Minibinder variants against bacterial ribosomal protein bS6

The target is the bacterial small ribosomal subunit protein bS6.

Target sequence: MARTYEMMYVLRPDLSEEQVNAAMQKYSEMLSDRGATNINVQFWGRRRLAYEIDRFQDGIYVLVHYQGDGAQIAPLERAMRLSEDVIRYLTLRASDTKSRRSSVSPLTATVMATAEEAEPAAEEA

Starting binder sequence: SDERTLRAVKRNLLRAARETRETGDEEAFDKFMRGLLYEIVFGMPKELAEKALKVLEDVYDELARKGKLSEGMKEIMEEQMEALRKAIANM

Structure prediction before any mutation:
Amino acid sequence: MARTYEMMYVLRPDLSEEQVNAAMQKYSEMLSDRGATNINVQFWGRRRLAYEIDRFQDGIYVLVHYQGDGAQIAPLERAMRLSEDVIRYLTLRASDTKSRRSSVSPLTATVMATAEEAEPAAEEA
Amino acid sequence: SDERTLRAVKRNLLRAARETRETGDEEAFDKFMRGLLYEIVFGMPKELAEKALKVLEDVYDELARKGKLSEGMKEIMEEQMEALRKAIANM
């Protein structure tokens, strides 16, 4: 049974536009090659992180929705774990296909959680 | 601060759960939970993410004990906490 998956990954902010495009194409092709369908890639762009990750204070965010049987998750995560360009990644199963028409605001709650404006994260105690 | 962040996680989760009980809109709760996981995994260092996971577990236990989680909400939270546990292990 096909399920809707939501994969977000964050690329190093010092990558060139060509490197970003190559990464996005690479992961989309991996998904397609492994049987994912309805692949929708949303480029969210450069954003400040709430906390520093691997000495970076911002990152390039990409959100991908796809349908598949879940067999895509492990190989994609392995490729991202081994990549020097990906600093974070997460794949979650979305509720189901009957919610596919809704807005793609999976970060609505997180926007509230980061209402402190992530940019001044250096104001630690 | 880490403490302020953890209190916000708890407060927002309790609010989302209350709104879901009042509306029955489990799809909105699922979207809230996914958004919260994104904030934890992408916005927190590993040590803080581990504390955030503990907050989620404690809230789950409290709400389940008080009968304040529907079966669908339990399933959503359990699945998301397991996904978070796996993500933290890879951080």

All structures here, and all verdicts on whether a mutation strengthens, weakens or preserves binding, are computed rather than measured.

Round 1. Is the binder worse after Y38L than the incumbent, the best design so far, which at this point is the starting sequence?

Prediction: Yes, it is expected to bind far worse. Y38, on binder helix 2, hydrogen bonds to target E6 and lies against target M8, L90, L92, P106 and L107. With leucine there, no reliable complex emerges. Leucine keeps the hydrophobic character but offers E6 no polar partner, which may be the problem.

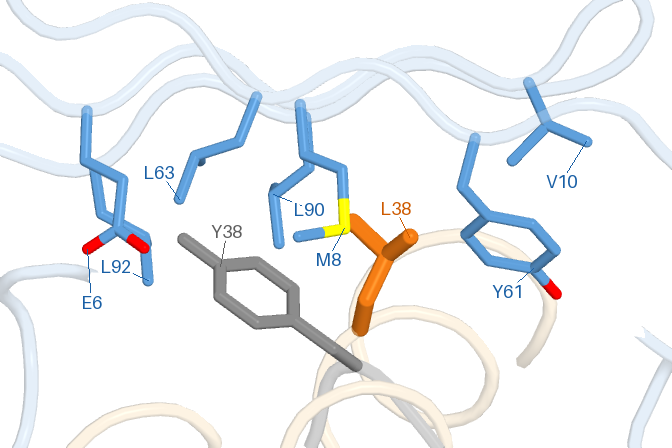
Y38L near target E6, M8, L90 and L92, with the old side chain in gray, the new one in orange and target residues in blue. These views use one predicted model apiece and draw its polar contacts as dashes; the description keeps to bonds found in a majority of the models.

Round 2. Is binding to the target worse or better with L37F?

Prediction: Much worse. Binder L37, also on helix 2, rests against target L92, while the phenylalanine variant cannot be placed on the target with confidence. Both side chains are hydrophobic, so the size or shape of the ring is the likely obstacle.

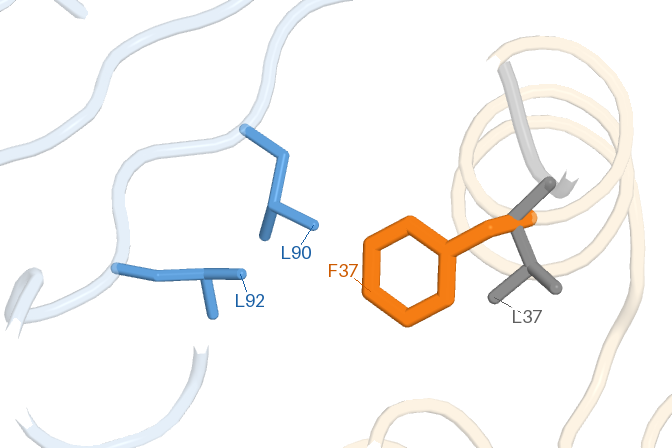
L37F beside target L90 and L92.

Round 3. In short, what is the expected effect of N12L+Q80E on binding?

Prediction: Essentially none, so the incumbent stays. Binder N12 on helix 1 has no steady partner, whereas L12 meets target T110, V111 and T114. On helix 4, Q80 grazes target L92 and R93, and E80 grazes only L92. The binder shifts, bringing its V9 to target V111, its R11 to target P120 and its R34 to the backbone of target R93, while Y38 leaves target P106. The added contacts bring no net predicted gain.

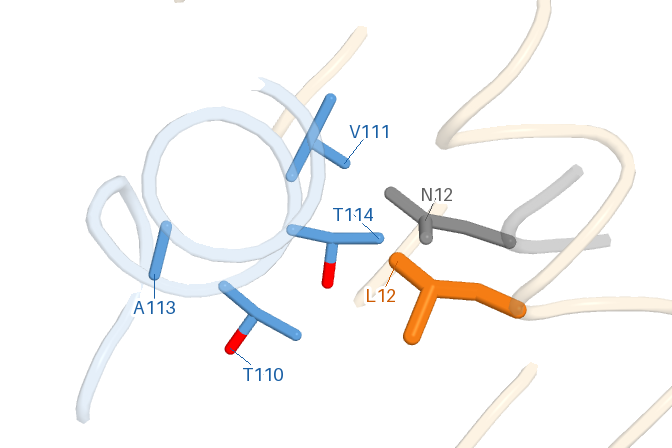
N12L with target T110, V111 and T114.

Round 4. Would F42N help or hurt the interaction with the target?

Prediction: It would hurt badly. F42 on binder helix 2 nestles among target M8, V10, Y61, R88, Y89 and L90, all on strands. The asparagine variant has no dependable binding mode, probably because a small polar amide cannot cover this largely hydrophobic patch.

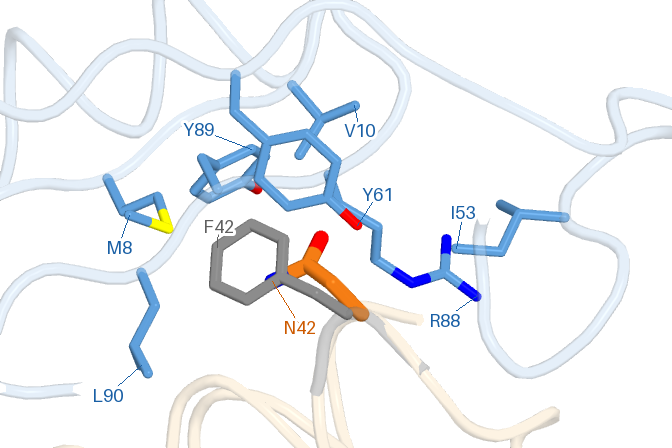
F42N overlaid on the incumbent's pose, among target M8, V10, Y61 and L90.

Round 5. Does F42V improve binding to the target?

Prediction: No, modelled binding is far worse. Valine is nonpolar, yet it too yields no trustworthy complex. Together with the asparagine result, this suggests that the patch around target M8, V10 and Y61 needs the reach and broad face of the ring as well as its hydrophobicity.

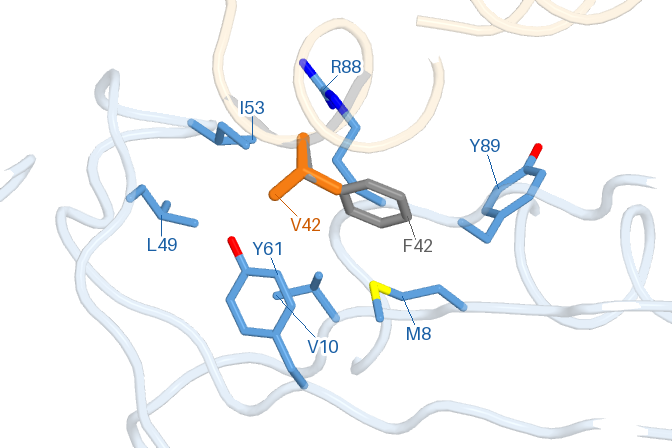
F42V overlaid on the incumbent's pose, among target M8, V10, Y61 and R88.

Round 6. Is the K31Y variant expected to keep, gain or lose binding?

Prediction: It is likely to lose a great deal. Binder K31 on helix 2 makes no lasting contact with the target, yet exchanging its flexible, charged chain for an aromatic ring leaves the binder's placement uncertain. The contacts do not explain this loss.

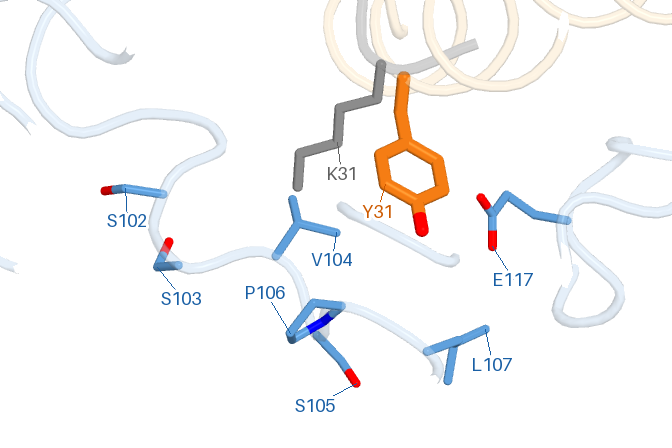
K31Y near the target stretch from S102 to L107.

Round 7. Is the binder worse than the incumbent after L37R?

Prediction: Yes, it is expected to bind much worse. The leucine that meets target L92 gives way to a long, charged side chain, and no convincing bound arrangement remains. Arginine may be too polar for this spot or, like phenylalanine, too large.

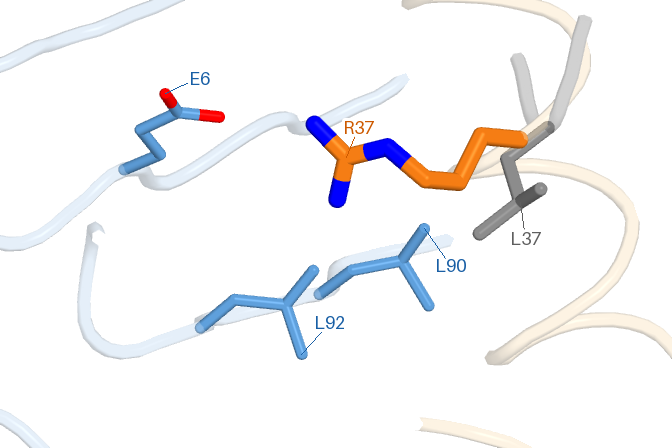
L37R with target E6, L90 and L92.

Round 8. Is binding worse or better with L37Y+P45M?

Prediction: Far worse. In the incumbent, L37 touches target L92, and P45, in the loop after helix 2, touches target Y51. The double mutant finds no reliable placement. Tyrosine fits the pattern of large residues faring poorly at position 37, but losing the rigid proline could also matter, and this round cannot separate the two.

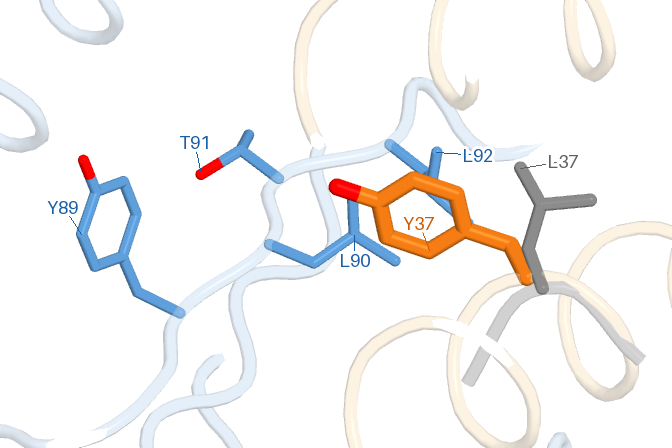
L37Y overlaid on the incumbent's pose, beside target Y89, L90, T91 and L92.

Round 9. Briefly, what is the expected effect of Y38K on binding?

Prediction: It is expected to enhance binding, and this variant becomes the incumbent. The tyrosine's hydrogen bond to target E6 and its broad packing give way to a salt bridge with E6. The binder shifts, so that its E19 and F32 reach target L107 and its N90 reaches target Y89. Since leucine fails here, pairing with the acidic E6 seems to matter more than hydrophobic coverage.

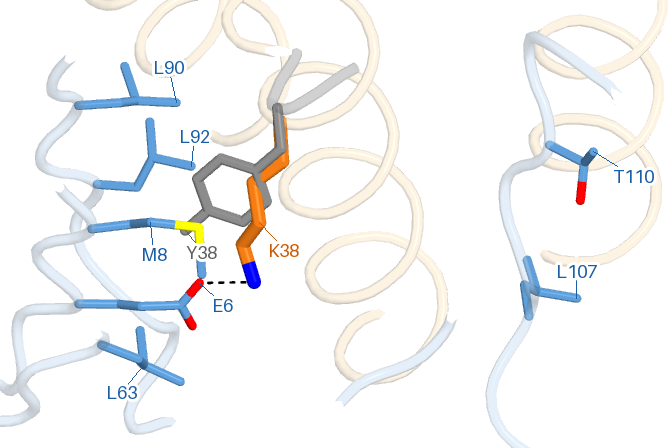
Y38K with target E6, M8, L90 and L92.

Round 10. Would R34I help or hurt the interaction?

Prediction: It would hurt greatly. R34 on binder helix 2 forms a salt bridge with target E6 and lies along target L92 and A94. Isoleucine keeps only the L92 contact, and a backbone hydrogen bond gained between binder V41 and target R88 does not compensate. The target's E6 appears to favor a positive charge at position 34 even with K38 present.

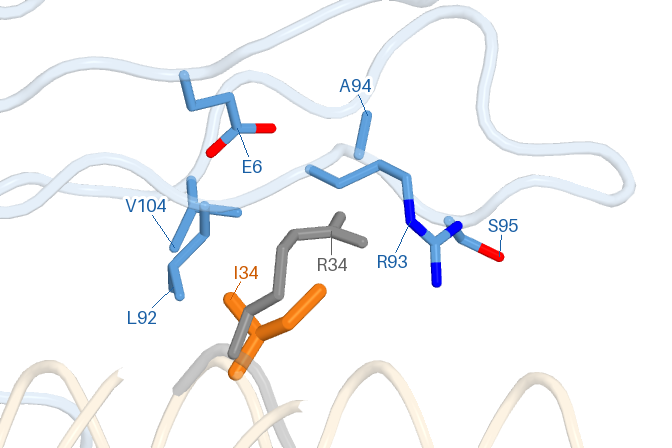
R34I with target E6, L92 and A94.

Round 11. Does N90E improve binding to the target?

Prediction: No, it is roughly neutral and is not adopted in this round. N90 on binder helix 4 leans on target Y89, while glutamate hydrogen bonds to Y89 and forms a salt bridge with target R81. Meanwhile binder F32 and E39 lose touch with target L107 and V111, respectively, which may offset the new bonds.

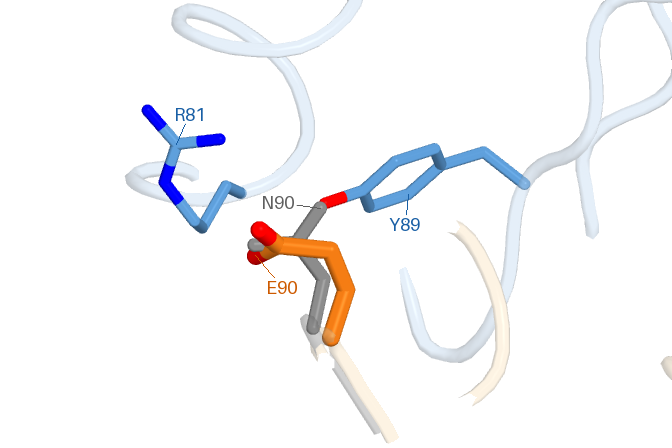
N90E with target R81 and Y89.

Round 12. Should the E79L variant be expected to keep, gain or lose binding?

Prediction: It is likely to gain, and E79L joins Y38K in the incumbent. E79 on binder helix 4 has a salt bridge with target R93. Leucine gives that up but sits against both R93 and target S95. Binder Q80 gains a hydrogen bond to the R93 backbone and binder R34 settles against target E6, while binder N90 slips away from target Y89. An exposed salt bridge competes with water, so nonpolar packing and these neighboring adjustments may be worth more.

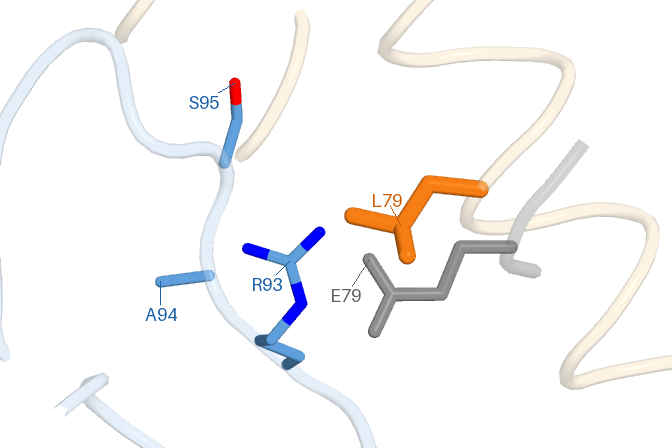
E79L with target R93, A94 and S95.

Round 13. Is the binder worse than the incumbent after E27Q+K68R?

Prediction: No, it is expected to bind about the same, and neither mutation is kept. E27 on binder helix 2 only brushes target K98, and glutamine is similarly loose against target T97, S99 and S102. Binder position 68, in a loop, has no steady partner as lysine or arginine. Both sites appear peripheral.

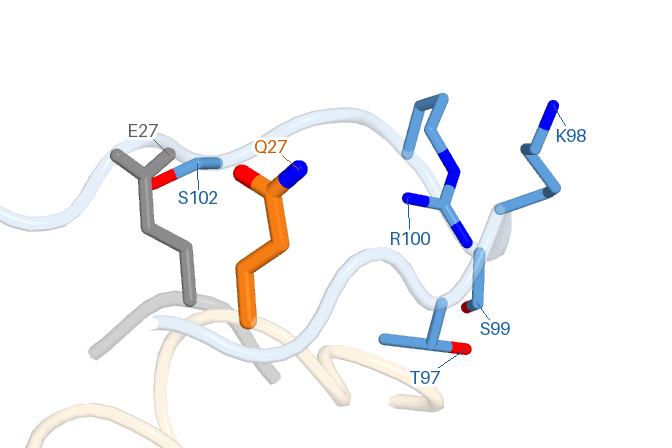
E27Q near target T97, K98, S99 and S102.

Round 14. Is binding to the target worse or better with Q80F?

Prediction: Much worse. Binder Q80 hydrogen bonds to the backbone of target R93, which a phenylalanine side chain cannot do, and the ring rests on target L92 instead. The binder shifts: its R34 picks up the R93 backbone but packs less closely with target E6, and its D30 loses both packing and a hydrogen bond with target S95. Glutamate was tolerated here in an earlier pair, so ring bulk or lost polarity may be responsible.

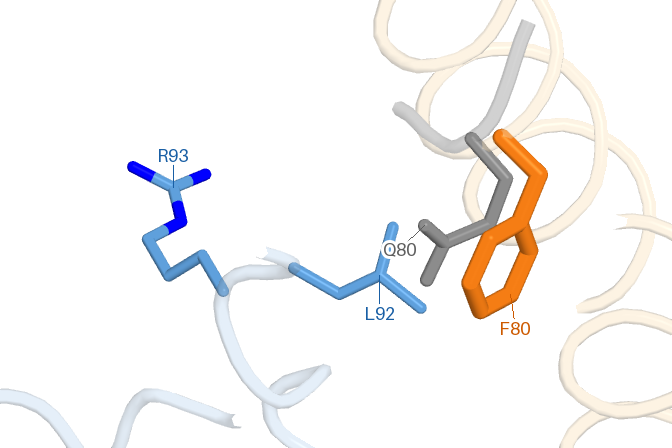
Q80F beside target L92 and R93.

Round 15. What effect is L14N expected to have on binding?

Prediction: No appreciable effect, and the incumbent stands. Neither leucine nor asparagine at this position on binder helix 1 holds a contact with the target, which probably explains why the change in polarity matters so little.

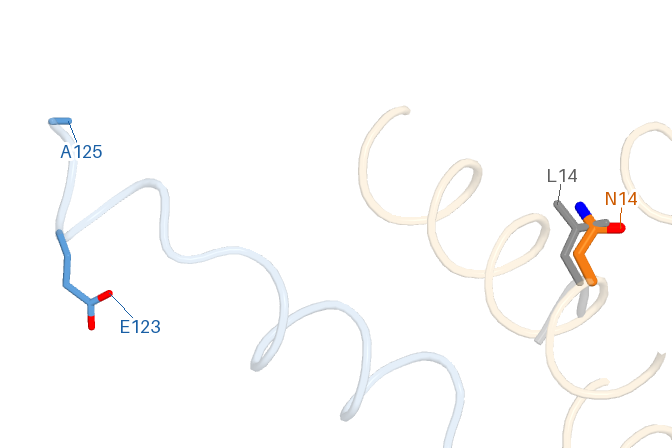
L14N with target E123 and A125.

Round 16. Would R11I+E39L help or hurt the interaction?

Prediction: It would hurt severely. R11 on binder helix 1 only skims target P120, and E39 on helix 2 lies against target V111 and M112. With both charged residues made hydrophobic, no credible complex is found. Leucine might seem suited to those nonpolar neighbors, so the contacts offer no clear explanation, and neither mutation can be blamed alone.

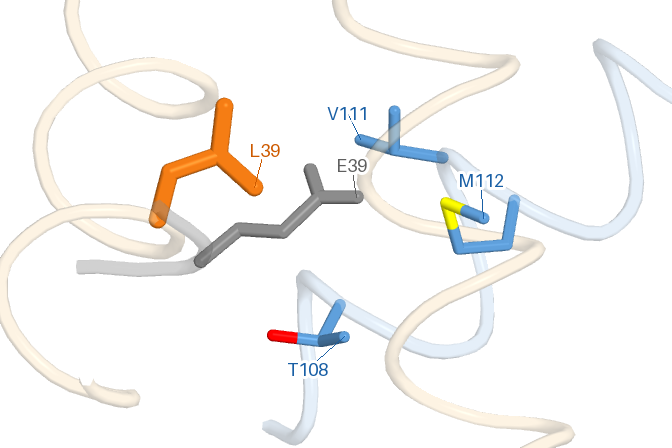
E39L overlaid on the incumbent's pose, near target T108, V111 and M112.

Round 17. Does L37I+N90E improve binding to the target?

Prediction: Yes, computed binding improves, and both mutations are kept. Binder I37 preserves the contact with target L92 using a side chain of the same size as leucine. Where binder N90 hardly reaches target R81 and Y89, E90 forms a salt bridge with the first and a hydrogen bond with the second. It also sits near the like-charged target E77, but binder K86 gains a salt bridge to E77 that may ease the repulsion. Binder K38 loses its packing with target M8. N90E alone was neutral before E79L was present, and L37I is never tried alone, so the credit goes to the pair.

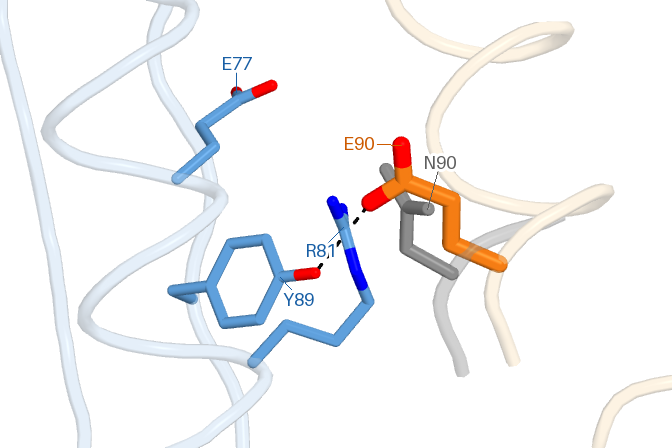
N90E with target E77, R81 and Y89.

The best design overall carries L37I+Y38K+E79L+N90E. Its modelled interface is confident, and it is predicted to bind far better than the starting design.

Final binder sequence: SDERTLRAVKRNLLRAARETRETGDEEAFDKFMRGLIKEIVFGMPKELAEKALKVLEDVYDELARKGKLSEGMKEIMELQMEALRKAIAEM

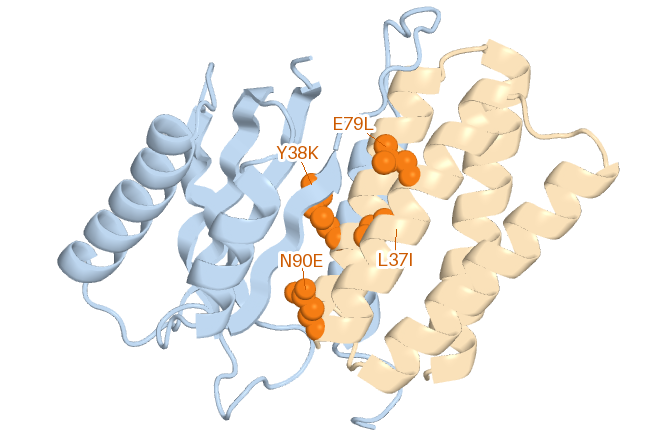
The whole final complex, with the target in pale blue, the binder in pale orange and the side chains that differ from the start as orange spheres.

The predictions favor a binder whose helix 2 lies across the target's strands. That helix does best with phenylalanine at 42 for the patch around target M8, V10 and Y61, a compact aliphatic residue at 37 for target L92, and positive side chains at 34 and 38 for target E6. Binder V41 adds contacts with target R88 and L90, binder P45 with target Y51, and binder D30 with target S95.

On binder helix 4, the predictions favor leucine at 79 against target R93 and S95, glutamine at 80 for the R93 backbone and, in combination with I37, glutamate at 90 for target R81 and Y89. They disfavor small side chains at binder position 42, aromatic residues or arginine at 37, purely aliphatic residues at 34 or 38, phenylalanine at 80 and tyrosine at 31.